# Nanobody substitutions against a Bacteroidales HTH domain-containing protein

The target was an HTH domain-containing protein from Bacteroidales bacterium.

Target sequence: MPGLKYINRLSQLDRLIKFQCTGTSKDLASKLGISERQLFYYLSDLRELGADIRFNLFKKTYEYVKDYELHFF

Starting nanobody (VHH), numbered sequentially along the chain: QVQLVESGGGLVQAGDSLRLSCAASGRTFGLHAMGWFRQAPGKERERVASIDLGSGSTDYADSVKGRFTISRDNAKRTLYLQMNTLKPEDTAVYYCAAADLNDGIYWGQGTQVTVSS

Predicted complex (target, then binder):
């Protein structure tokens, strides 16, 4: 099982993507208090959990391509 | 804790305009984003519009772009949704929502918007 800090960061990331209020990868990493490298690992993990995430160049935000609900068990 | 209270919903005709308000109270200084979501009968809740409280950047669902405008009055701690050129498919319960990076998502009680043809 992932640690609490990891789960909290994934949840924070999900909230920002759901509202499409992330900014660029640099902005998002800064909002989360992590490096861009750590951010890319979290994004990869969300994708492995079934999220379809892209970066929208016009809006300058990450977004879910279709509805996604993050669950932990 | 953050409390969100929506107002301004109602029954209108297609083509009409309506303005929703969301009064935010409590510990609002920790919020990163606010937005409007809607849920029509038998459908999943969808994001309508959102605003990044840091940058001020706004975003809209494709179905409302060009018709709806989200705005915020920081002094009054109020979020607005100006809805122009309303269509029957805009009929839904509209929810104000706010994201605190650490505390999660706060939801209002919802306000009904009904657009008749």

All structures and effects described here were computed, not measured, with each outcome resting on how a structure prediction model rated the interface.

1. The first candidate, D59Y+I105V, replaced an acid in CDR2 with an aromatic ring and shortened a hydrophobic side chain in CDR3. The starting nanobody, which served as the baseline, could not be placed reliably on the target, so neither old residue had assignable contacts. Predicted binding was reduced. The candidate's placement was also uncertain, leaving no structural explanation, and the substitutions were dropped.

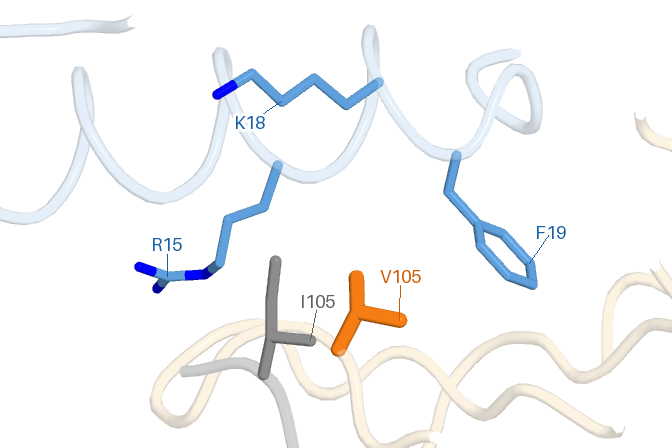
Binder substitution I105V with target R15, K18 and F19; in the close-ups, the old side chain is gray, the new one orange and the target's residues blue. These views use one predicted model apiece and draw its polar contacts as dashes; the description keeps to bonds found in a majority of the models.

2. S50D+A99F+G104I put a negative charge in CDR2 and two larger hydrophobic side chains in CDR3, all in place of small residues with unknown partners. The combination was predicted to impair binding. No dependable binding mode emerged, so the loss could not be traced to any one substitution.

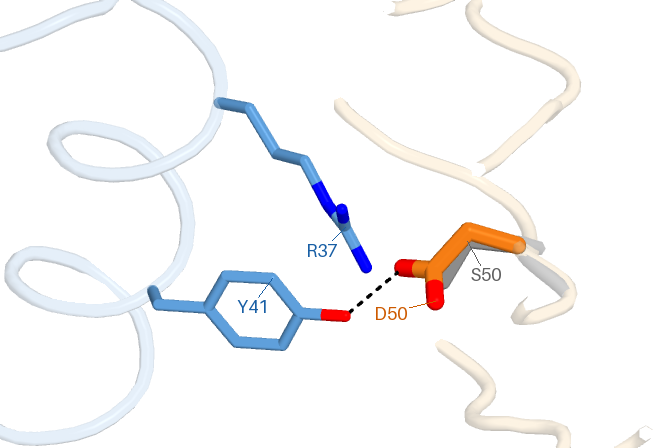
Binder substitution S50D with target R37 and Y41, the old binder superimposed on the new pose.

3. In G35V+D103W, a CDR1 glycine acquired a branched side chain and a CDR3 aspartate became a bulky tryptophan. What the old residues touched was again unresolved. Predicted binding was reduced relative to the starting sequence. The model settled on no reliable pose, and the cause remained open.

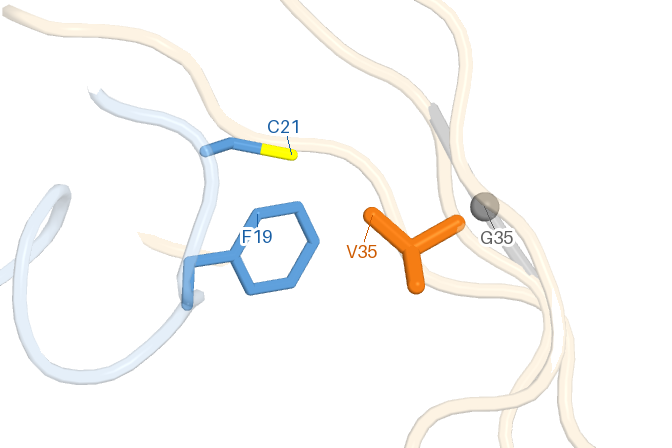
Binder substitution G35V with target F19 and C21, the old binder overlaid on the new pose.

4. D52T+D103H removed negative charges from CDR2 and CDR3, at positions with no established contacts, while keeping both polar. Predicted binding was essentially unchanged. Removing these acids was not enough to define a pose, and the starting sequence remained the baseline.

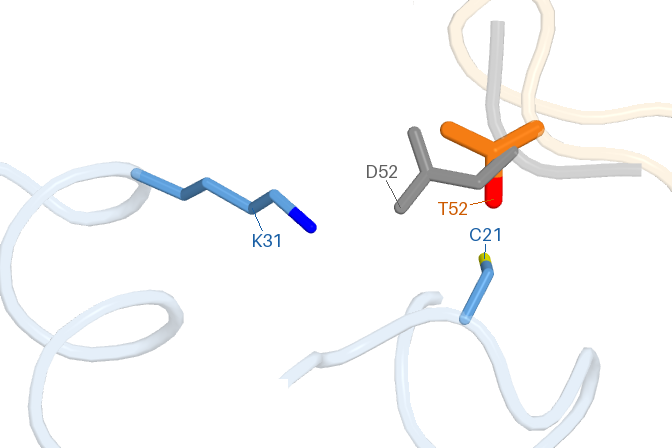
Binder substitution D52T with target C21 and K31.

5. A98W+L101W+G104D placed two tryptophans and an aspartate in CDR3, a loop whose position against the target was undetermined. These substitutions were predicted to impair binding and were discarded. Tryptophan offers a large surface for burial, but there was no trustworthy complex to show whether either ring found a partner.

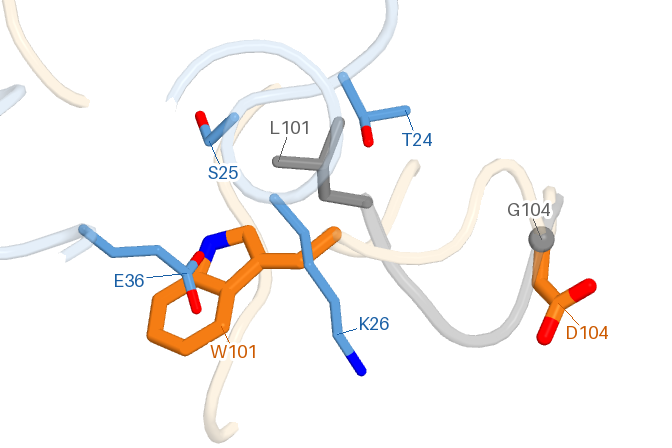
Binder substitutions L101W+G104D with target T24, S25, K26 and E36, the old binder superimposed on the new pose.

6. G104W+I105Y turned two neighbouring CDR3 residues, both without assigned partners, into aromatics. Compared with the baseline, predicted binding was reduced. The nanobody's orientation stayed uncertain, so no contact could account for the result.

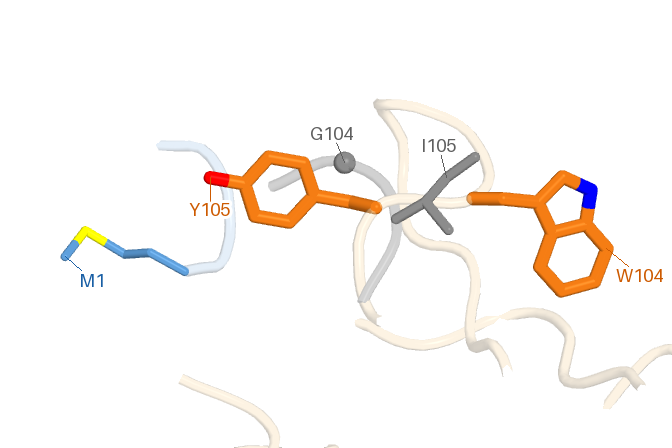
Binder substitutions G104W+I105Y with target M1, the old binder aligned to the new pose.

7. A33V+G35M+S50Y enlarged three small residues, two in CDR1 and one in CDR2, whose starting contacts were unknown. This set was predicted to impair binding. It gave no credible arrangement to interpret, and the baseline stayed as it was.

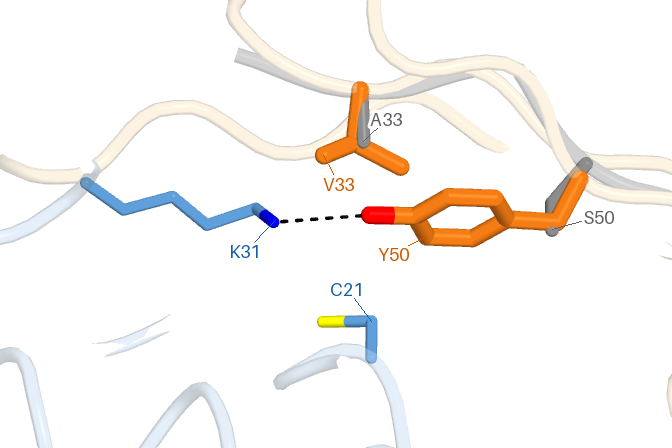
Binder substitutions A33V+S50Y with target C21 and K31, the old binder overlaid on the new pose.

8. A99M+D103T lengthened a CDR3 alanine to a flexible, hydrophobic methionine and exchanged an aspartate in the same loop for neutral threonine. Neither old residue had a defined partner. Predicted binding was greatly improved, and the candidate became the baseline. The nanobody now had a credible pose, with its M99 lying against target R15, L16 and F19 on a helix and its T103 just grazing target R15. Methionine plausibly filled a surface formed by the leucine, the phenylalanine ring and the aliphatic stem of the arginine. The contacts pointed to M99 as the larger contributor, although this candidate did not separate the two substitutions.

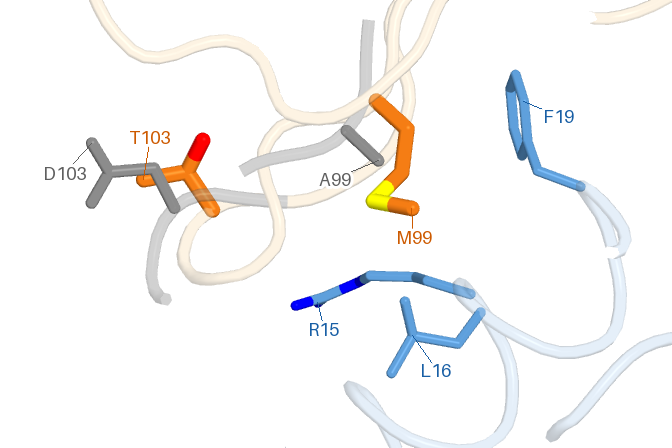
Binder substitutions A99M+D103T with target R15, L16 and F19.

9. F29D+D52N+T103D introduced an acid in CDR1, converted a CDR2 acid to its amide and restored the original aspartate in CDR3. In the baseline, binder F29 had no consistent target contact, D52 brushed target C21 and K31, and T103 brushed target R15. The candidate was predicted to impair binding and was set aside. Binder D29 found no steady partner, N52 kept only a faint contact with target C21, and D103 still just reached target R15. Such small differences explained little, though they showed that an acid near that arginine did not necessarily form a salt bridge.

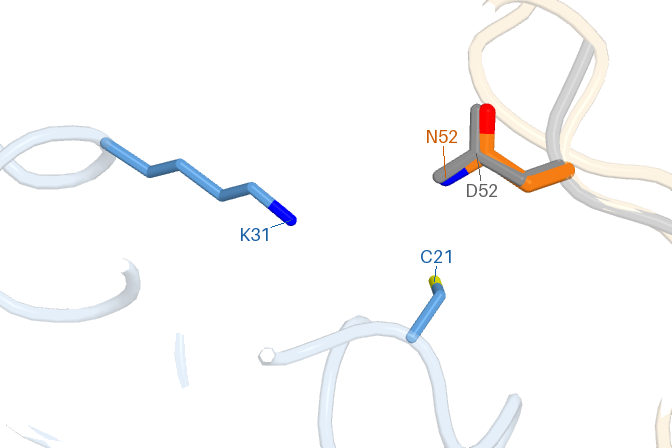
Binder substitution D52N with target C21 and K31.

10. S50P+L101F altered two interface residues. Binder S50 in CDR2 had formed a hydrogen bond to the backbone of target F19. Binder L101 in CDR3 had rested on target Q12 and L16, with its backbone hydrogen-bonded to target R15. Predicted binding was sharply reduced. F101 retained the leucine's contacts, but P50, which has no hydroxyl, made no steady contact. Elsewhere, binder H32, F37 and R47 lost their packing against target L16, K18 and F19, respectively, and R47 leaned on target K59 instead. Either the rigid proline or the larger ring may have shifted the fit across the interface.

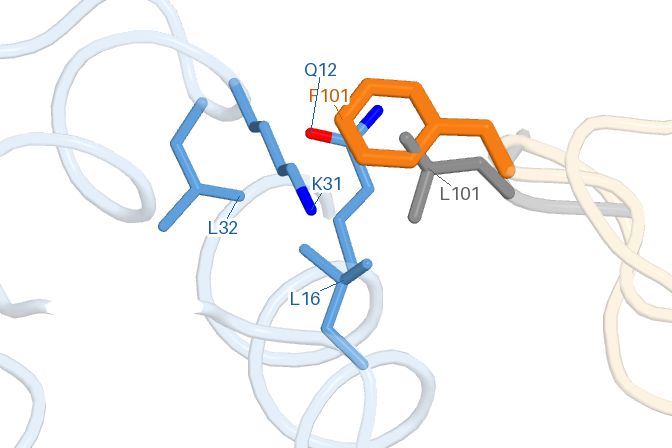
Binder substitution L101F with target Q12, L16, K31 and L32.

11. M99A+D100S shortened two adjacent CDR3 residues. The methionine had covered target R15, L16 and F19, whereas the aspartate had only skimmed R15. The pair was predicted to impair binding severely. Binder A99 reached only target F19, S100 stayed at the margin of target R15, and binder H32 lost its contact with target L16. Binder A33 and D52 gained packing against target C21, and the backbone of binder L101 gained a hydrogen bond to target Q12, but these did not compensate. Loss of the methionine's hydrophobic coverage was the likeliest cause, and the baseline was retained.

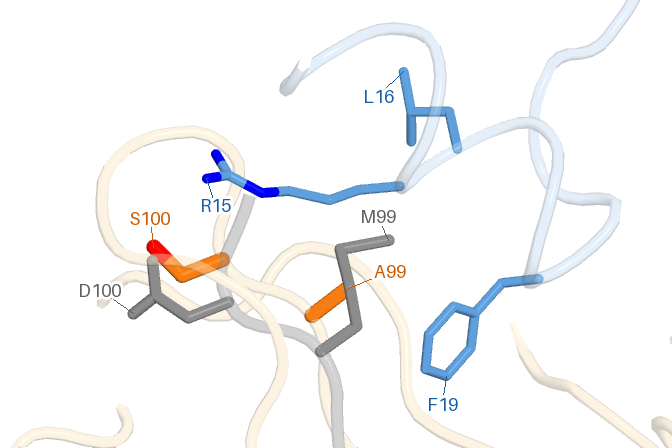
Binder substitutions M99A+D100S with target R15, L16 and F19.

12. L101F+I105V enlarged one hydrophobic CDR3 residue and trimmed another. Binder L101 had contacted target Q12 and L16 and made a backbone hydrogen bond to target R15, while binder I105 had sat against target R15, K18 and F19. Predicted binding was greatly reduced. The complex could no longer be modelled reliably, so no new contacts could be read. Both substitutions preserved hydrophobicity, which suggested that side-chain shape mattered along this helix. L101F had now appeared in two large losses, but in neither was it alone.

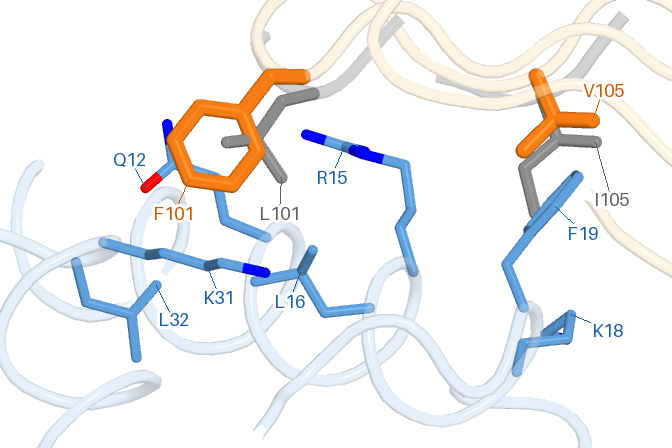
Binder substitutions L101F+I105V with target Q12, R15, L16, K18, F19, K31 and L32.

13. M99A+N102G cut back the CDR3 methionine that lay on target R15, L16 and F19, and removed the asparagine side chain that hydrogen-bonded to target Q12. A large reduction in predicted binding followed. Binder A99 kept only target F19, and G102 made glancing contact with target Q12 and R15. The gains and losses elsewhere repeated those of candidate 11. In addition, binder F37 lost its packing on target K18, and binder E44 its hydrogen bond to the backbone of target D67. The similar behaviour of both M99A candidates supported a need for the longer side chain, though the missing asparagine may also have contributed here.

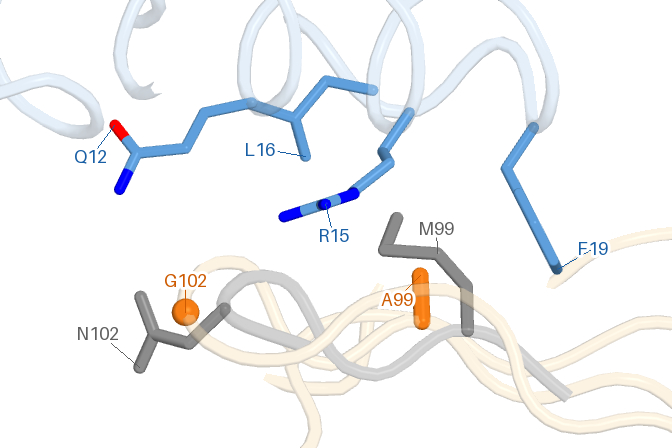
Binder substitutions M99A+N102G with target Q12, R15, L16 and F19.

14. G35L+D100E added a leucine side chain in CDR1 and extended a CDR3 acid by one methylene. Binder G35 had been in slight contact with target F19, and binder D100 with target R15. The substitutions were predicted to impair binding strongly. No reliable pose remained. One possible reading was that glycine left room for the target's phenylalanine ring and leucine took that space, but an effect of D100E could not be excluded.

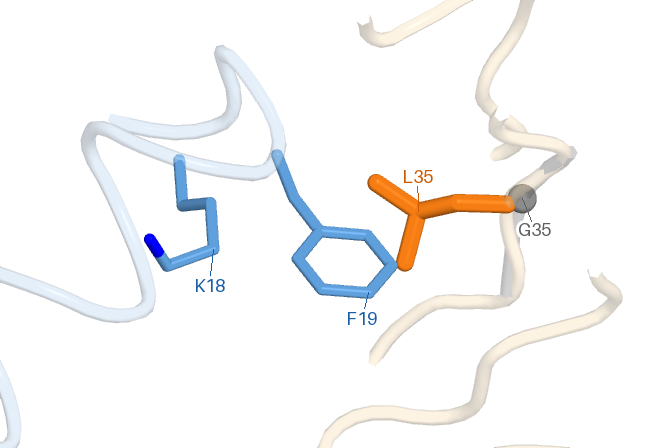
Binder substitution G35L with target K18 and F19, the candidate superimposed on the earlier design's pose.

15. H32Y+S55D+G56D combined a longer aromatic side chain in CDR1 with two acids in CDR2. Binder H32 had packed against target L16, while S55 and G56 of the binder had no persistent partners. Predicted binding was improved, and all three substitutions entered the baseline. Binder Y32 kept the contact with target L16, extended onto target C21 and hydrogen-bonded to target K31, although binder S50 lost its hydrogen bond to the backbone of target F19. The tyrosine's reach and hydroxyl offered the most direct explanation. Neither aspartate made steady contact, but a longer-range attraction to this lysine- and arginine-bearing surface remained possible.

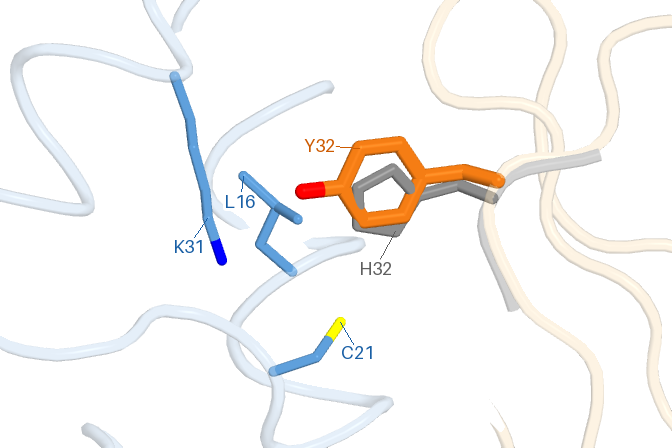
Binder substitution H32Y with target L16, C21 and K31.

16. S50W+D59Y placed two aromatics in CDR2. In the new baseline, binder S50 only grazed target F19, and binder D59 formed a salt bridge with target K59. Predicted binding was reduced by a wide margin, and neither substitution was kept. W50 packed against target F19 and C21, and binder R47 gained a hydrogen bond to the backbone of target Q20. However, Y59 had no stable contact, and binder Y32 lost its interactions with target L16, C21 and K31. The broken salt bridge, perhaps together with displacement of Y32 by the bulky indole, probably outweighed the new packing.

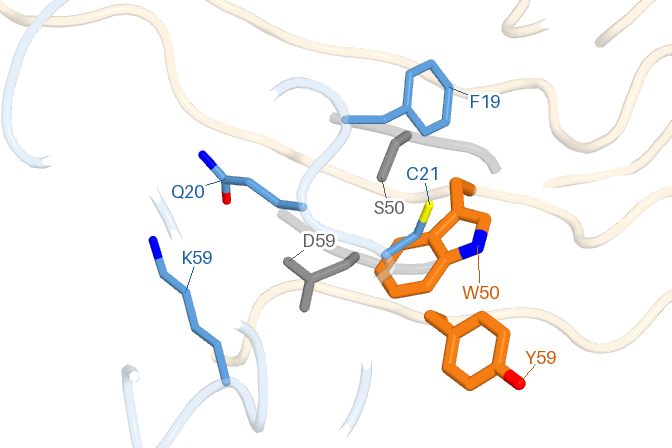
Binder substitutions S50W+D59Y with target F19, Q20, C21 and K59.

17. F29S+S50R exchanged a CDR1 phenylalanine that had no lasting target contact for serine, and put arginine in place of the CDR2 serine that lightly touched target F19. This candidate was predicted to improve binding and became the baseline. Binder R50 lay along target F19 and C21 and hydrogen-bonded to the backbone of target Q20, while binder S29 made no steady contact. Arginine may have suited the site because its flexible stem could cover the same residues as tryptophan while its polar end engaged the target's loop. A contribution from F29S was not ruled out.

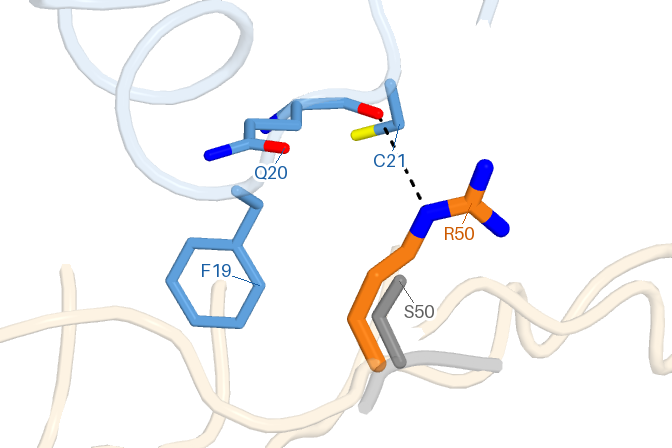
Binder substitution S50R with target F19, Q20 and C21.

The best design overall was candidate 17, which carried F29S+H32Y+S50R+S55D+G56D+A99M+D103T. Its predicted binding was greatly improved over the starting nanobody, and its interface was modelled with confidence.

Final sequence: QVQLVESGGGLVQAGDSLRLSCAASGRTSGLYAMGWFRQAPGKERERVARIDLGDDSTDYADSVKGRFTISRDNAKRTLYLQMNTLKPEDTAVYYCAAMDLNTGIYWGQGTQVTVSS

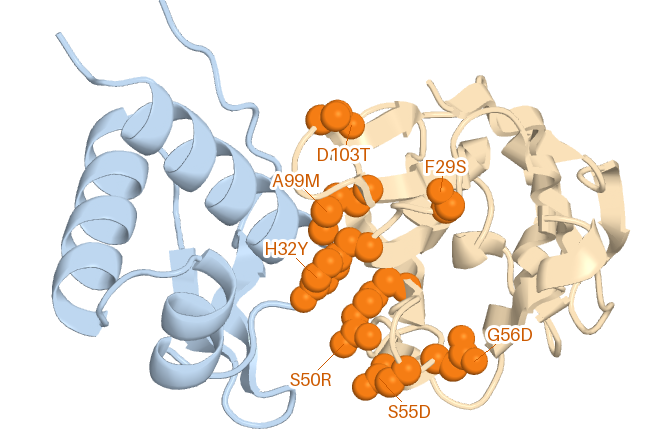
The whole final complex, with the target in pale blue, the binder in pale orange and the side chains that differ from the start as orange spheres.

Taken together, the predictions favored a binder that covered target R15, L16 and F19 with well-fitted aliphatic side chains. Methionine at binder position 99 had the strongest support, accompanied by L101 and I105. Binder N102 hydrogen-bonded to target Q12, and the CDR3 backbone to target R15. Target F19 was the centre of the site, also enclosed by binder A33, F37, R47, R50 and A97. Beside that core, the predictions favored tyrosine at binder position 32, spanning target L16 and C21, and a long, flexible hydrogen-bond donor, arginine, at position 50.

The favored design also kept polar contacts with the target's loops, many of them from the framework. Binder D59 and D62 formed salt bridges with target K59, binder R45 paired with target D67 and E69, and binder E44 hydrogen-bonded to the backbone of target D67.

The predictions disfavored candidates that shortened binder M99, N102 or I105, put an aromatic at position 101, enlarged G35 or replaced D59 with tyrosine. The same held for those with aspartate, proline, tyrosine or tryptophan at position 50. Because every substitution was made alongside others, these preferences remained inferences. They pointed toward close hydrophobic packing around target F19 with the surrounding polar contacts preserved, and away from added bulk that cost existing contacts.